The target is a bacterial DUF5619 domain-containing protein, or possibly one domain of it: MTQQNHIKIQVDDKNLDFIQAKDIAKQKAKTICADPMLLSWYQGKTGESYPKFECGSRDKPPWVVFAEARGGDLVIDINQGEFIFMYLSLP

The starting design is a 63-residue minibinder: SERLRFNFRGFEFDLSDSEEFQERWEIFMEAEAKGLLSEEERRKFHEIRDAYLKYRRELRAAR

Backbone model:
């Protein structure tokens, strides 16, 4: 079982969009591991995610379950869930 | 090396070129999330995704 790193970032930008958030998360992930691969994401303002949130998840959203099942071990959480990105780290 | 190359929607997915592959990979994740892929395209993208994850896990285990 892979130990998960959960990194919280505060970005003071009322107009932060998904592309900007993804860039910020990727740059942070690269400071932690050499080659982070994005597995899943979630946008709190719209409810949009990859993969999409589905009914039937009991304890965790589908984008969390998906990433963890595939070895996801790095979570970048921007603005307390405004944007969340989950990565598979490679050193 | 030939197992590491795929063509999809005019893009060549070379799994050994990590930066370029991941940039294109993220584009297709967004396209899938927005419903912009056909069922056949989605299935092919999932095959590429699974092949890449397998490659990366094998690479991690070898190091």
């Amino acid at each position: 079982m892979t130990q998960q790193n959960h990194i919280k970032i505060q970005v003071d930008d009322k107009n932060l969009d998904f592309i900007q958030a993804k860039d910020i998360a990727k740059q942070k992930a690269k400071t932690i591991c050499a080659d982070p691969m994005l597995l899943s994401w979630y946008q709190g303002k719209t409810g949009e995610s990859y993969p999409k949130f589905e009914c039937g998840s009991r304890d965790k959203p589908p984008w969390v379950v998906f990433a963890e099942a595939r070895g996801g071990d790095l979570v970048i959480d921007i603005n307390q869930g405004e944007f969340i990105f989950m990565y598979l780290s490679l050193p | 090396s030939e197992r590491l190359r795929f063509n999809f929607r005019g893009f060549e997915f070379d799994l050994s070129d990590s930066e370029e592959f991941q940039e294109r990979w993220e584009i297709f994740m967004e396209a899938e999330a927005k419903g912009l892929l056909s069922e056949e395209e989605r299935r092919k993208f999932h095959e590429i995704r699974d092949a890449y994850l397998k490659y990366r896990r094998e690479l991690r285990a070898a190091r």

The site combines nonpolar and aromatic target residues, including Met37, Leu38, Tyr50, Phe66 and Leu90, with the charges of Lys22, Lys26, Asp35 and Arg70. The binder meets it with two helices. All structures and binding outcomes here are predictions from modeling, not measurements. Each round edits the best design so far, called the baseline.

What does Glu19→Ile + Glu26→Asp do to the binder's first helix? The pair is predicted to be deleterious. Glu26 forms salt bridges with the target's Lys22 and Lys26 and rests against Leu38, while the shorter aspartate hardly reaches them. Position 19 gives up only a glancing contact, so lost reach is the likelier cause.

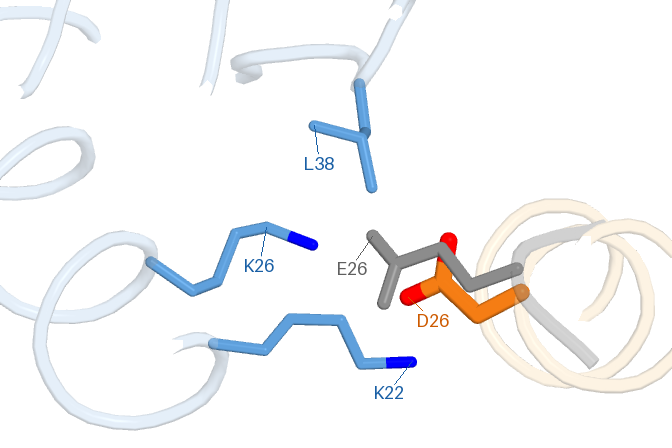
Glu26→Asp beside Lys22, Lys26 and Leu38, with the old side chain gray, the new one orange and target residues blue. Here and below, any dashes link polar atoms that lie close in one sampled model; the text goes by what most predictions agree on, which may be fewer bonds.

How does Glu26→Lys + Phe45→Val fare? It is strongly disfavored by the calculation, and the binder cannot be placed reliably. A positive charge facing two target lysines probably turns attraction into repulsion. The binder's Phe45, on the second helix, only grazes target Tyr50 in the baseline.

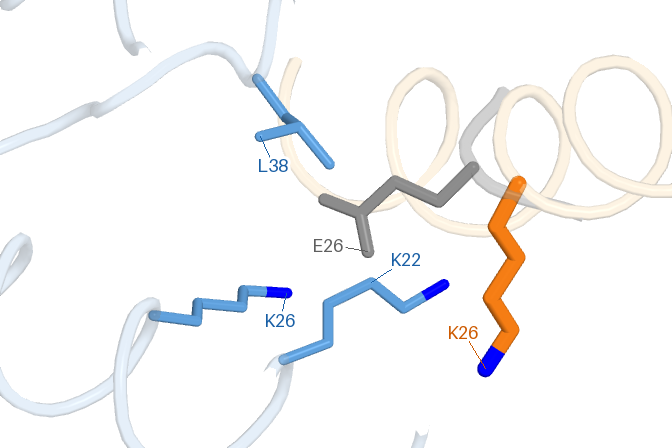
Glu26→Lys with the target's Lys22, Lys26 and Leu38.

What about one edit on each helix, Met29→Gln + Leu53→Ile? This variant is expected to be a stronger binder and becomes the baseline. Gln29 keeps methionine's contact with target Tyr50, and its amide adds a hydrogen bond to the Leu38 backbone. Ile53, branched closer to the main chain than leucine, retains the target's Met37 and Arg70 and adds Leu39 and Phe66. Either edit could account for the gain.

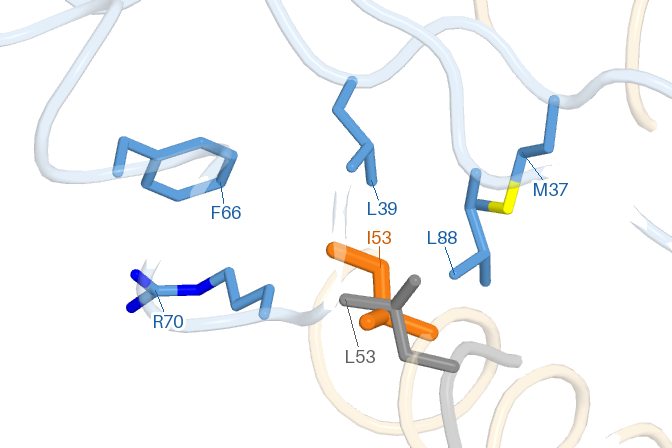
Leu53→Ile among target residues Met37, Leu39, Phe66, Arg70 and Leu88.

Where does Glu26→Trp + Ile53→Asp lead? To a much weaker predicted binder, with no dependable model of the complex. Tryptophan cannot replace glutamate's salt bridges, and aspartate brings a charge to a largely nonpolar target patch. Both plausibly contribute.

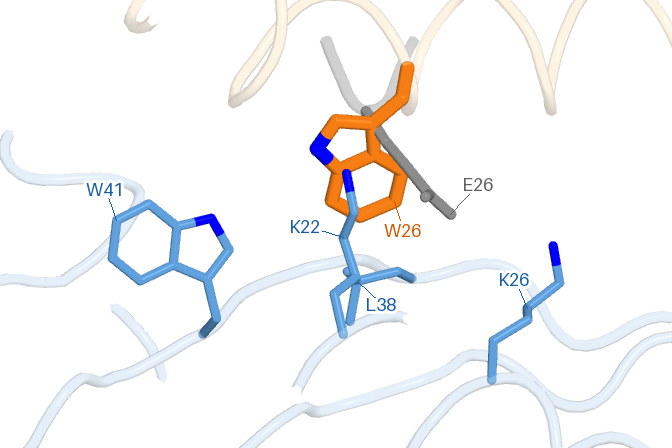
Glu26→Trp near the target's Lys22, Lys26, Leu38 and Trp41.

What happens with Ala33→Leu + Arg63→Lys? The calculation disfavors it heavily. Leu33 touches the target's Trp41, Tyr50 and Lys52 but lacks alanine's backbone hydrogen bond to Lys52. At the binder's tail, Lys63 loses arginine's hold on target Leu90 and Pro91. Binder Glu30 also leaves target Phe18 and Lys22, suggesting that the bulkier leucine shifts the helix.

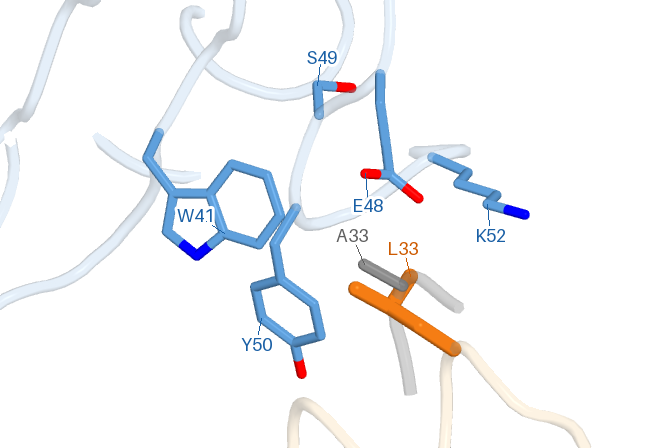
Ala33→Leu beside target residues including Trp41, Tyr50 and Lys52.

And Trp25→Lys on its own? It is predicted to be beneficial and is carried forward. Like tryptophan, this first-helix lysine lies against target Met37 and donates a hydrogen bond to the Leu38 backbone, so a carbon chain with a donor at its tip seems sufficient. Contacts shift elsewhere too: binder Tyr52 gains a hydrogen bond to target Asp35, while binder Arg49 loses one to target Tyr50. No single contact clearly explains the improvement.

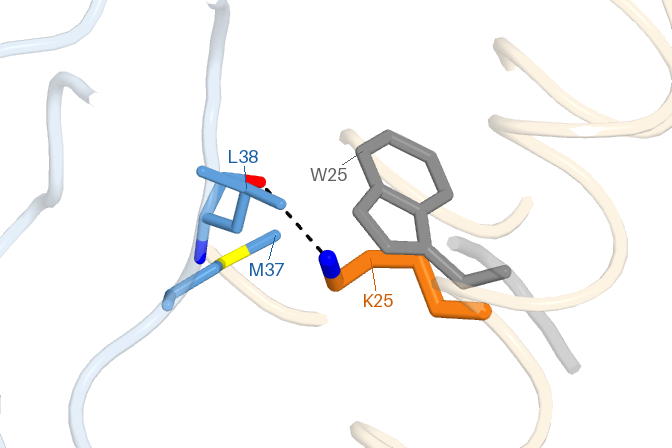
Trp25→Lys against the target's Met37 and Leu38.

What comes of Glu26→Asn + Glu32→Leu? A far weaker binder is expected, and its placement is uncertain. Asparagine offers the target's lysines no countercharge, and leucine cannot make the hydrogen bond that Glu32 forms with target Tyr50. The first helix probably loses two polar anchors at once.

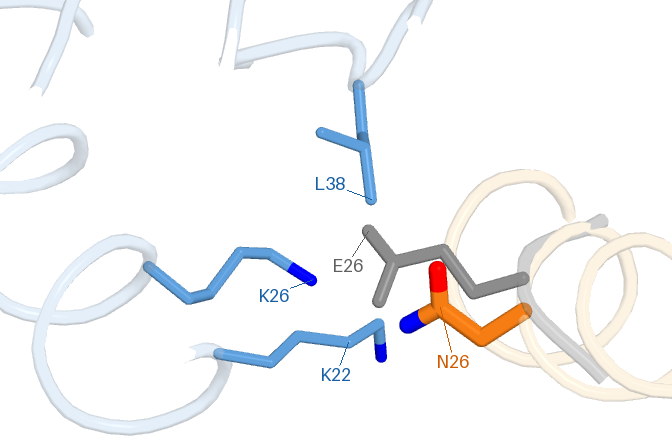
Glu26→Asn laid onto the baseline's pose, near target Lys22, Lys26 and Leu38.

How does the calculation treat Glu26→Asp + Arg56→Tyr? The pair is strongly disfavored. Asp26 touches target Lys22 but makes neither salt bridge. On the second helix, Tyr56 stays against target Leu90 while forfeiting arginine's salt bridge to Asp35 and hydrogen bond to the Pro91 backbone. New polar contacts elsewhere apparently fail to compensate.

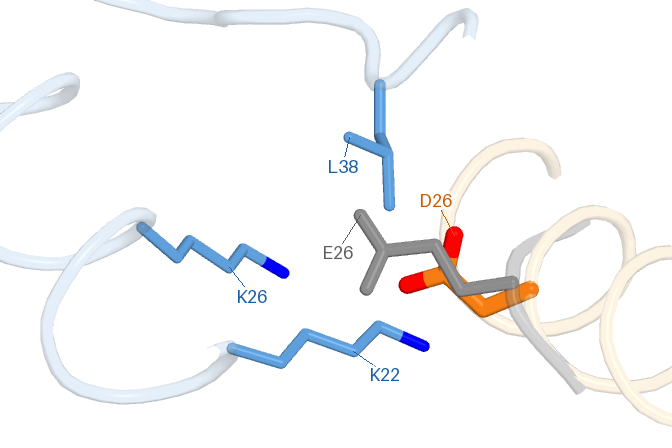
Glu26→Asp and the target's Lys22, Lys26 and Leu38.

What is the effect of Glu32→Trp + Tyr52→Val? It is predicted to be severely deleterious, with no trustworthy pose to inspect. In the baseline, Glu32 hydrogen-bonds to target Tyr50, and Tyr52 bonds to target Asp35 while covering Met37. Losing the carboxylate and the hydroxyl may undo both attachments.

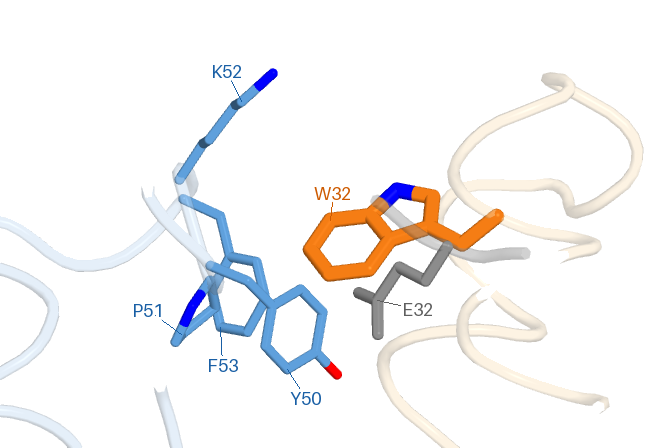
Glu32→Trp overlaid on the baseline's pose, with target Tyr50, Pro51, Lys52 and Phe53.

What does His46→Arg bring to the second helix? The result is expected to be a much weaker binder. Histidine has no lasting target contact here, whereas arginine forms a salt bridge with target Glu54 and a hydrogen bond to the Lys52 backbone. Farther along the binder, however, Tyr52, Ile53 and Arg56 each lose a contact. The new attachment may pull the helix away from a better fit.

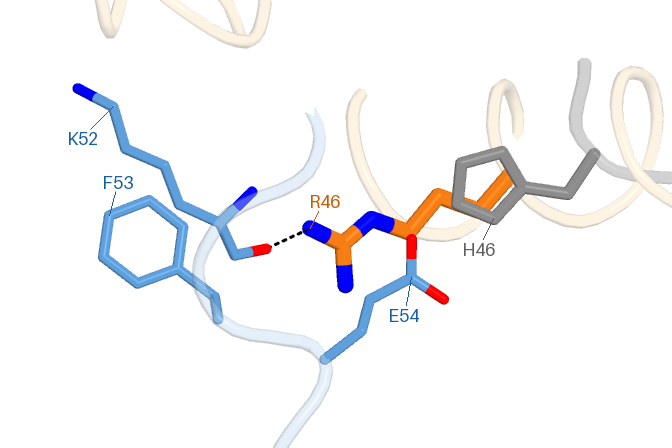
His46→Arg next to the target's Lys52, Phe53 and Glu54.

How about Glu30→Ala + Arg57→Asp? This round is sharply disfavored by the calculation, which leaves the binding geometry unresolved. Glu30 normally lies against target Phe18 and pairs with Lys22, while binder Arg57 donates a hydrogen bond to the backbone of target Arg70. Neither replacement is likely to take over those roles.

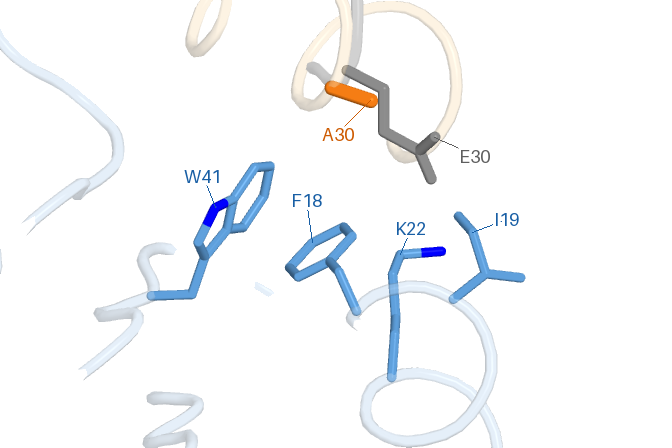
Glu30→Ala placed on the baseline's pose, near target Phe18, Ile19, Lys22 and Trp41.

Does Phe11→Thr, in the binder's second strand, make a difference? It is predicted to be highly deleterious. Neither residue holds a contact with the target, yet binder Gln29 and Tyr52 lose their interface hydrogen bonds. Phenylalanine may support the fold behind the helices, though the contacts cannot establish that.

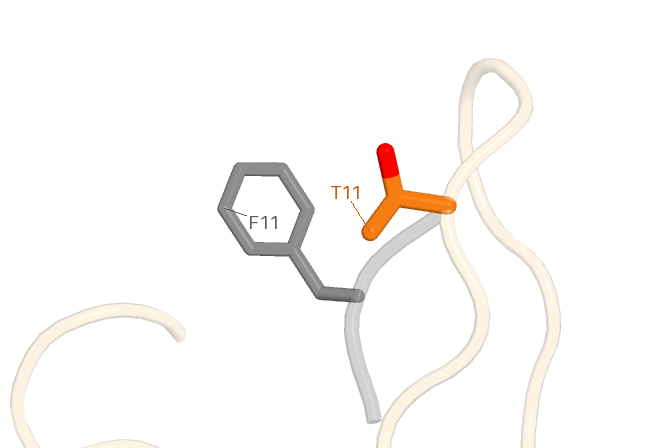
Phe11→Thr, with no target residue close enough to draw.

What follows from Ser18→Tyr + Ile53→Trp? Much weaker binding is predicted, without a convincing bound arrangement. Ser18 only brushes target Asp35, while Ile53 nestles among the target's Met37, Arg70 and Leu88. Tryptophan may be too large for that space, although the tyrosine could also interfere.

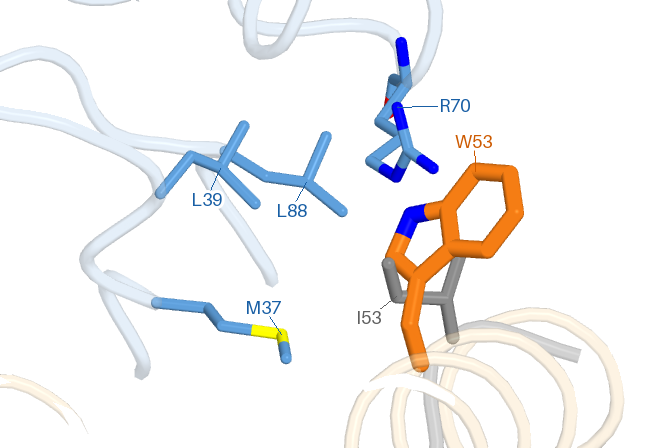
Ile53→Trp amid the target's Met37, Leu39, Arg70 and Leu88.

How does Arg5→Lys + Arg49→Ala turn out? It is favored by the calculation, and both edits join the baseline. Position 5, on the first strand, stays out of regular contact with the target. Arg49 touches target Phe66 but sits near the like charge of Arg70, whereas Ala49 merely skims Met37. Binder His46 now meets target Phe66, and binder Asp50 pairs with target Arg70. Relief of repulsion is a reasonable explanation, though the alanine is never tested alone.

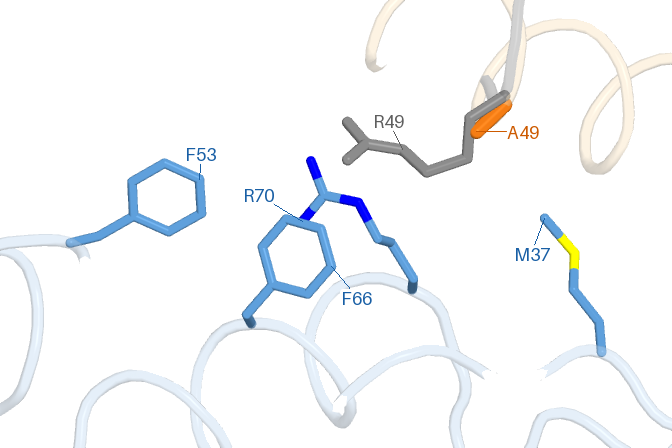
Arg49→Ala with target Met37, Phe53, Phe66 and Arg70.

What about Ile53→Ala alone? It is expected to be a weaker binder. Alanine keeps target Met37 but no longer reaches Arg70 or Leu88, suggesting that this patch needs more nonpolar bulk than a methyl group supplies.

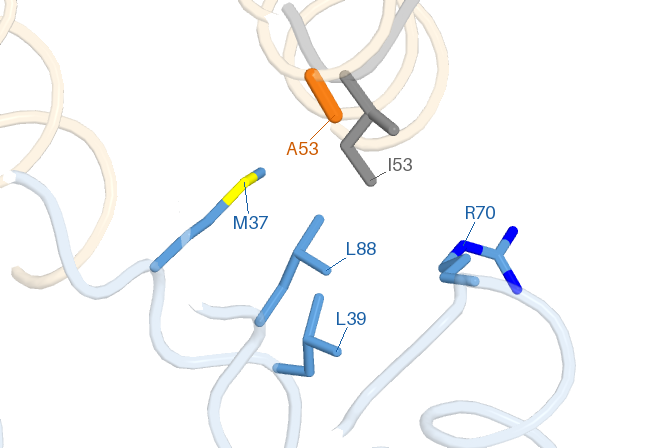
Ile53→Ala beside target Met37, Leu39, Arg70 and Leu88.

How does Glu32→Phe compare with the baseline? The calculation disfavors it. The ring still lies against target Tyr50, but glutamate's hydrogen bond is gone. Other contacts come and go, so the missing bond is a plausible cause without being a certain one.

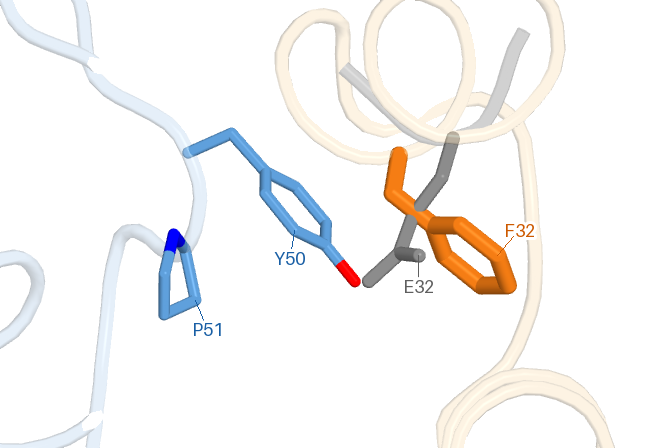
Glu32→Phe near the target's Tyr50 and Pro51.

What does Arg57→Glu + Arg60→Leu do near the end of the second helix? It is predicted to be neutral, and the baseline stays. Glu57 drops the hydrogen bond to the backbone of target Arg70, while Leu60 settles against target Pro91, which arginine only grazes. The loss and gain may cancel.

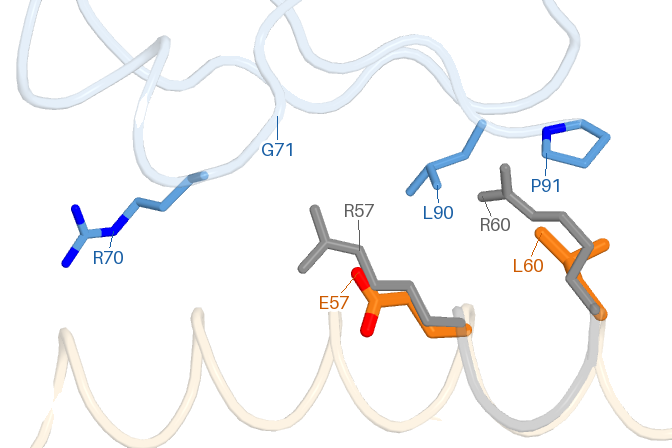
Arg57→Glu + Arg60→Leu with target Arg70, Gly71, Leu90 and Pro91.

The best design carries Arg5→Lys + Trp25→Lys + Met29→Gln + Arg49→Ala + Leu53→Ile. Its interface is modeled with confidence, and it is expected to be a much stronger binder than the start.

Its sequence is: SERLKFNFRGFEFDLSDSEEFQERKEIFQEAEAKGLLSEEERRKFHEIADAYIKYRRELRAAR

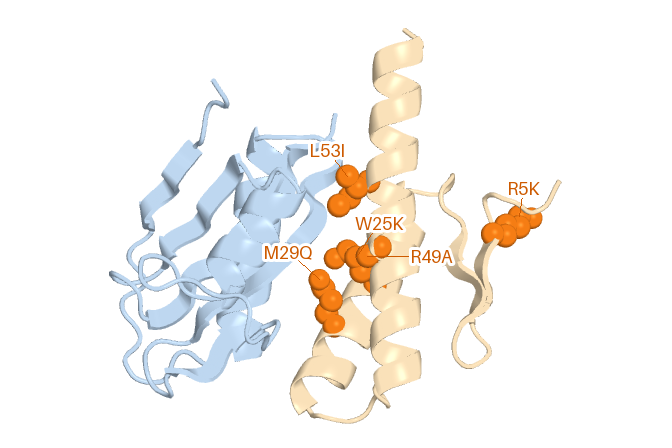
The final complex, with the target pale blue, the binder pale orange and side chains that differ from the start as orange spheres.

On the binder's first helix, the predictions favor glutamates at 26 and 30, facing the target's lysine pair. Both charge and reach seem to matter at 26, though every replacement there comes with a second edit. They also favor Lys25 and Gln29 as hydrogen-bond partners for the backbone of target Leu38, and Glu32 as a partner for target Tyr50.

On the second helix, they favor a medium-sized, branched hydrophobic residue at 53, with Tyr52 and Arg56 engaging target Asp35. A small, uncharged residue at 49 appears to suit the neighborhood of target Arg70. The predictions argue against aromatics at 32, arginine at 46, and tiny, charged or very bulky residues at 53. They also favor keeping the binder's Phe11, even though it lies outside the interface.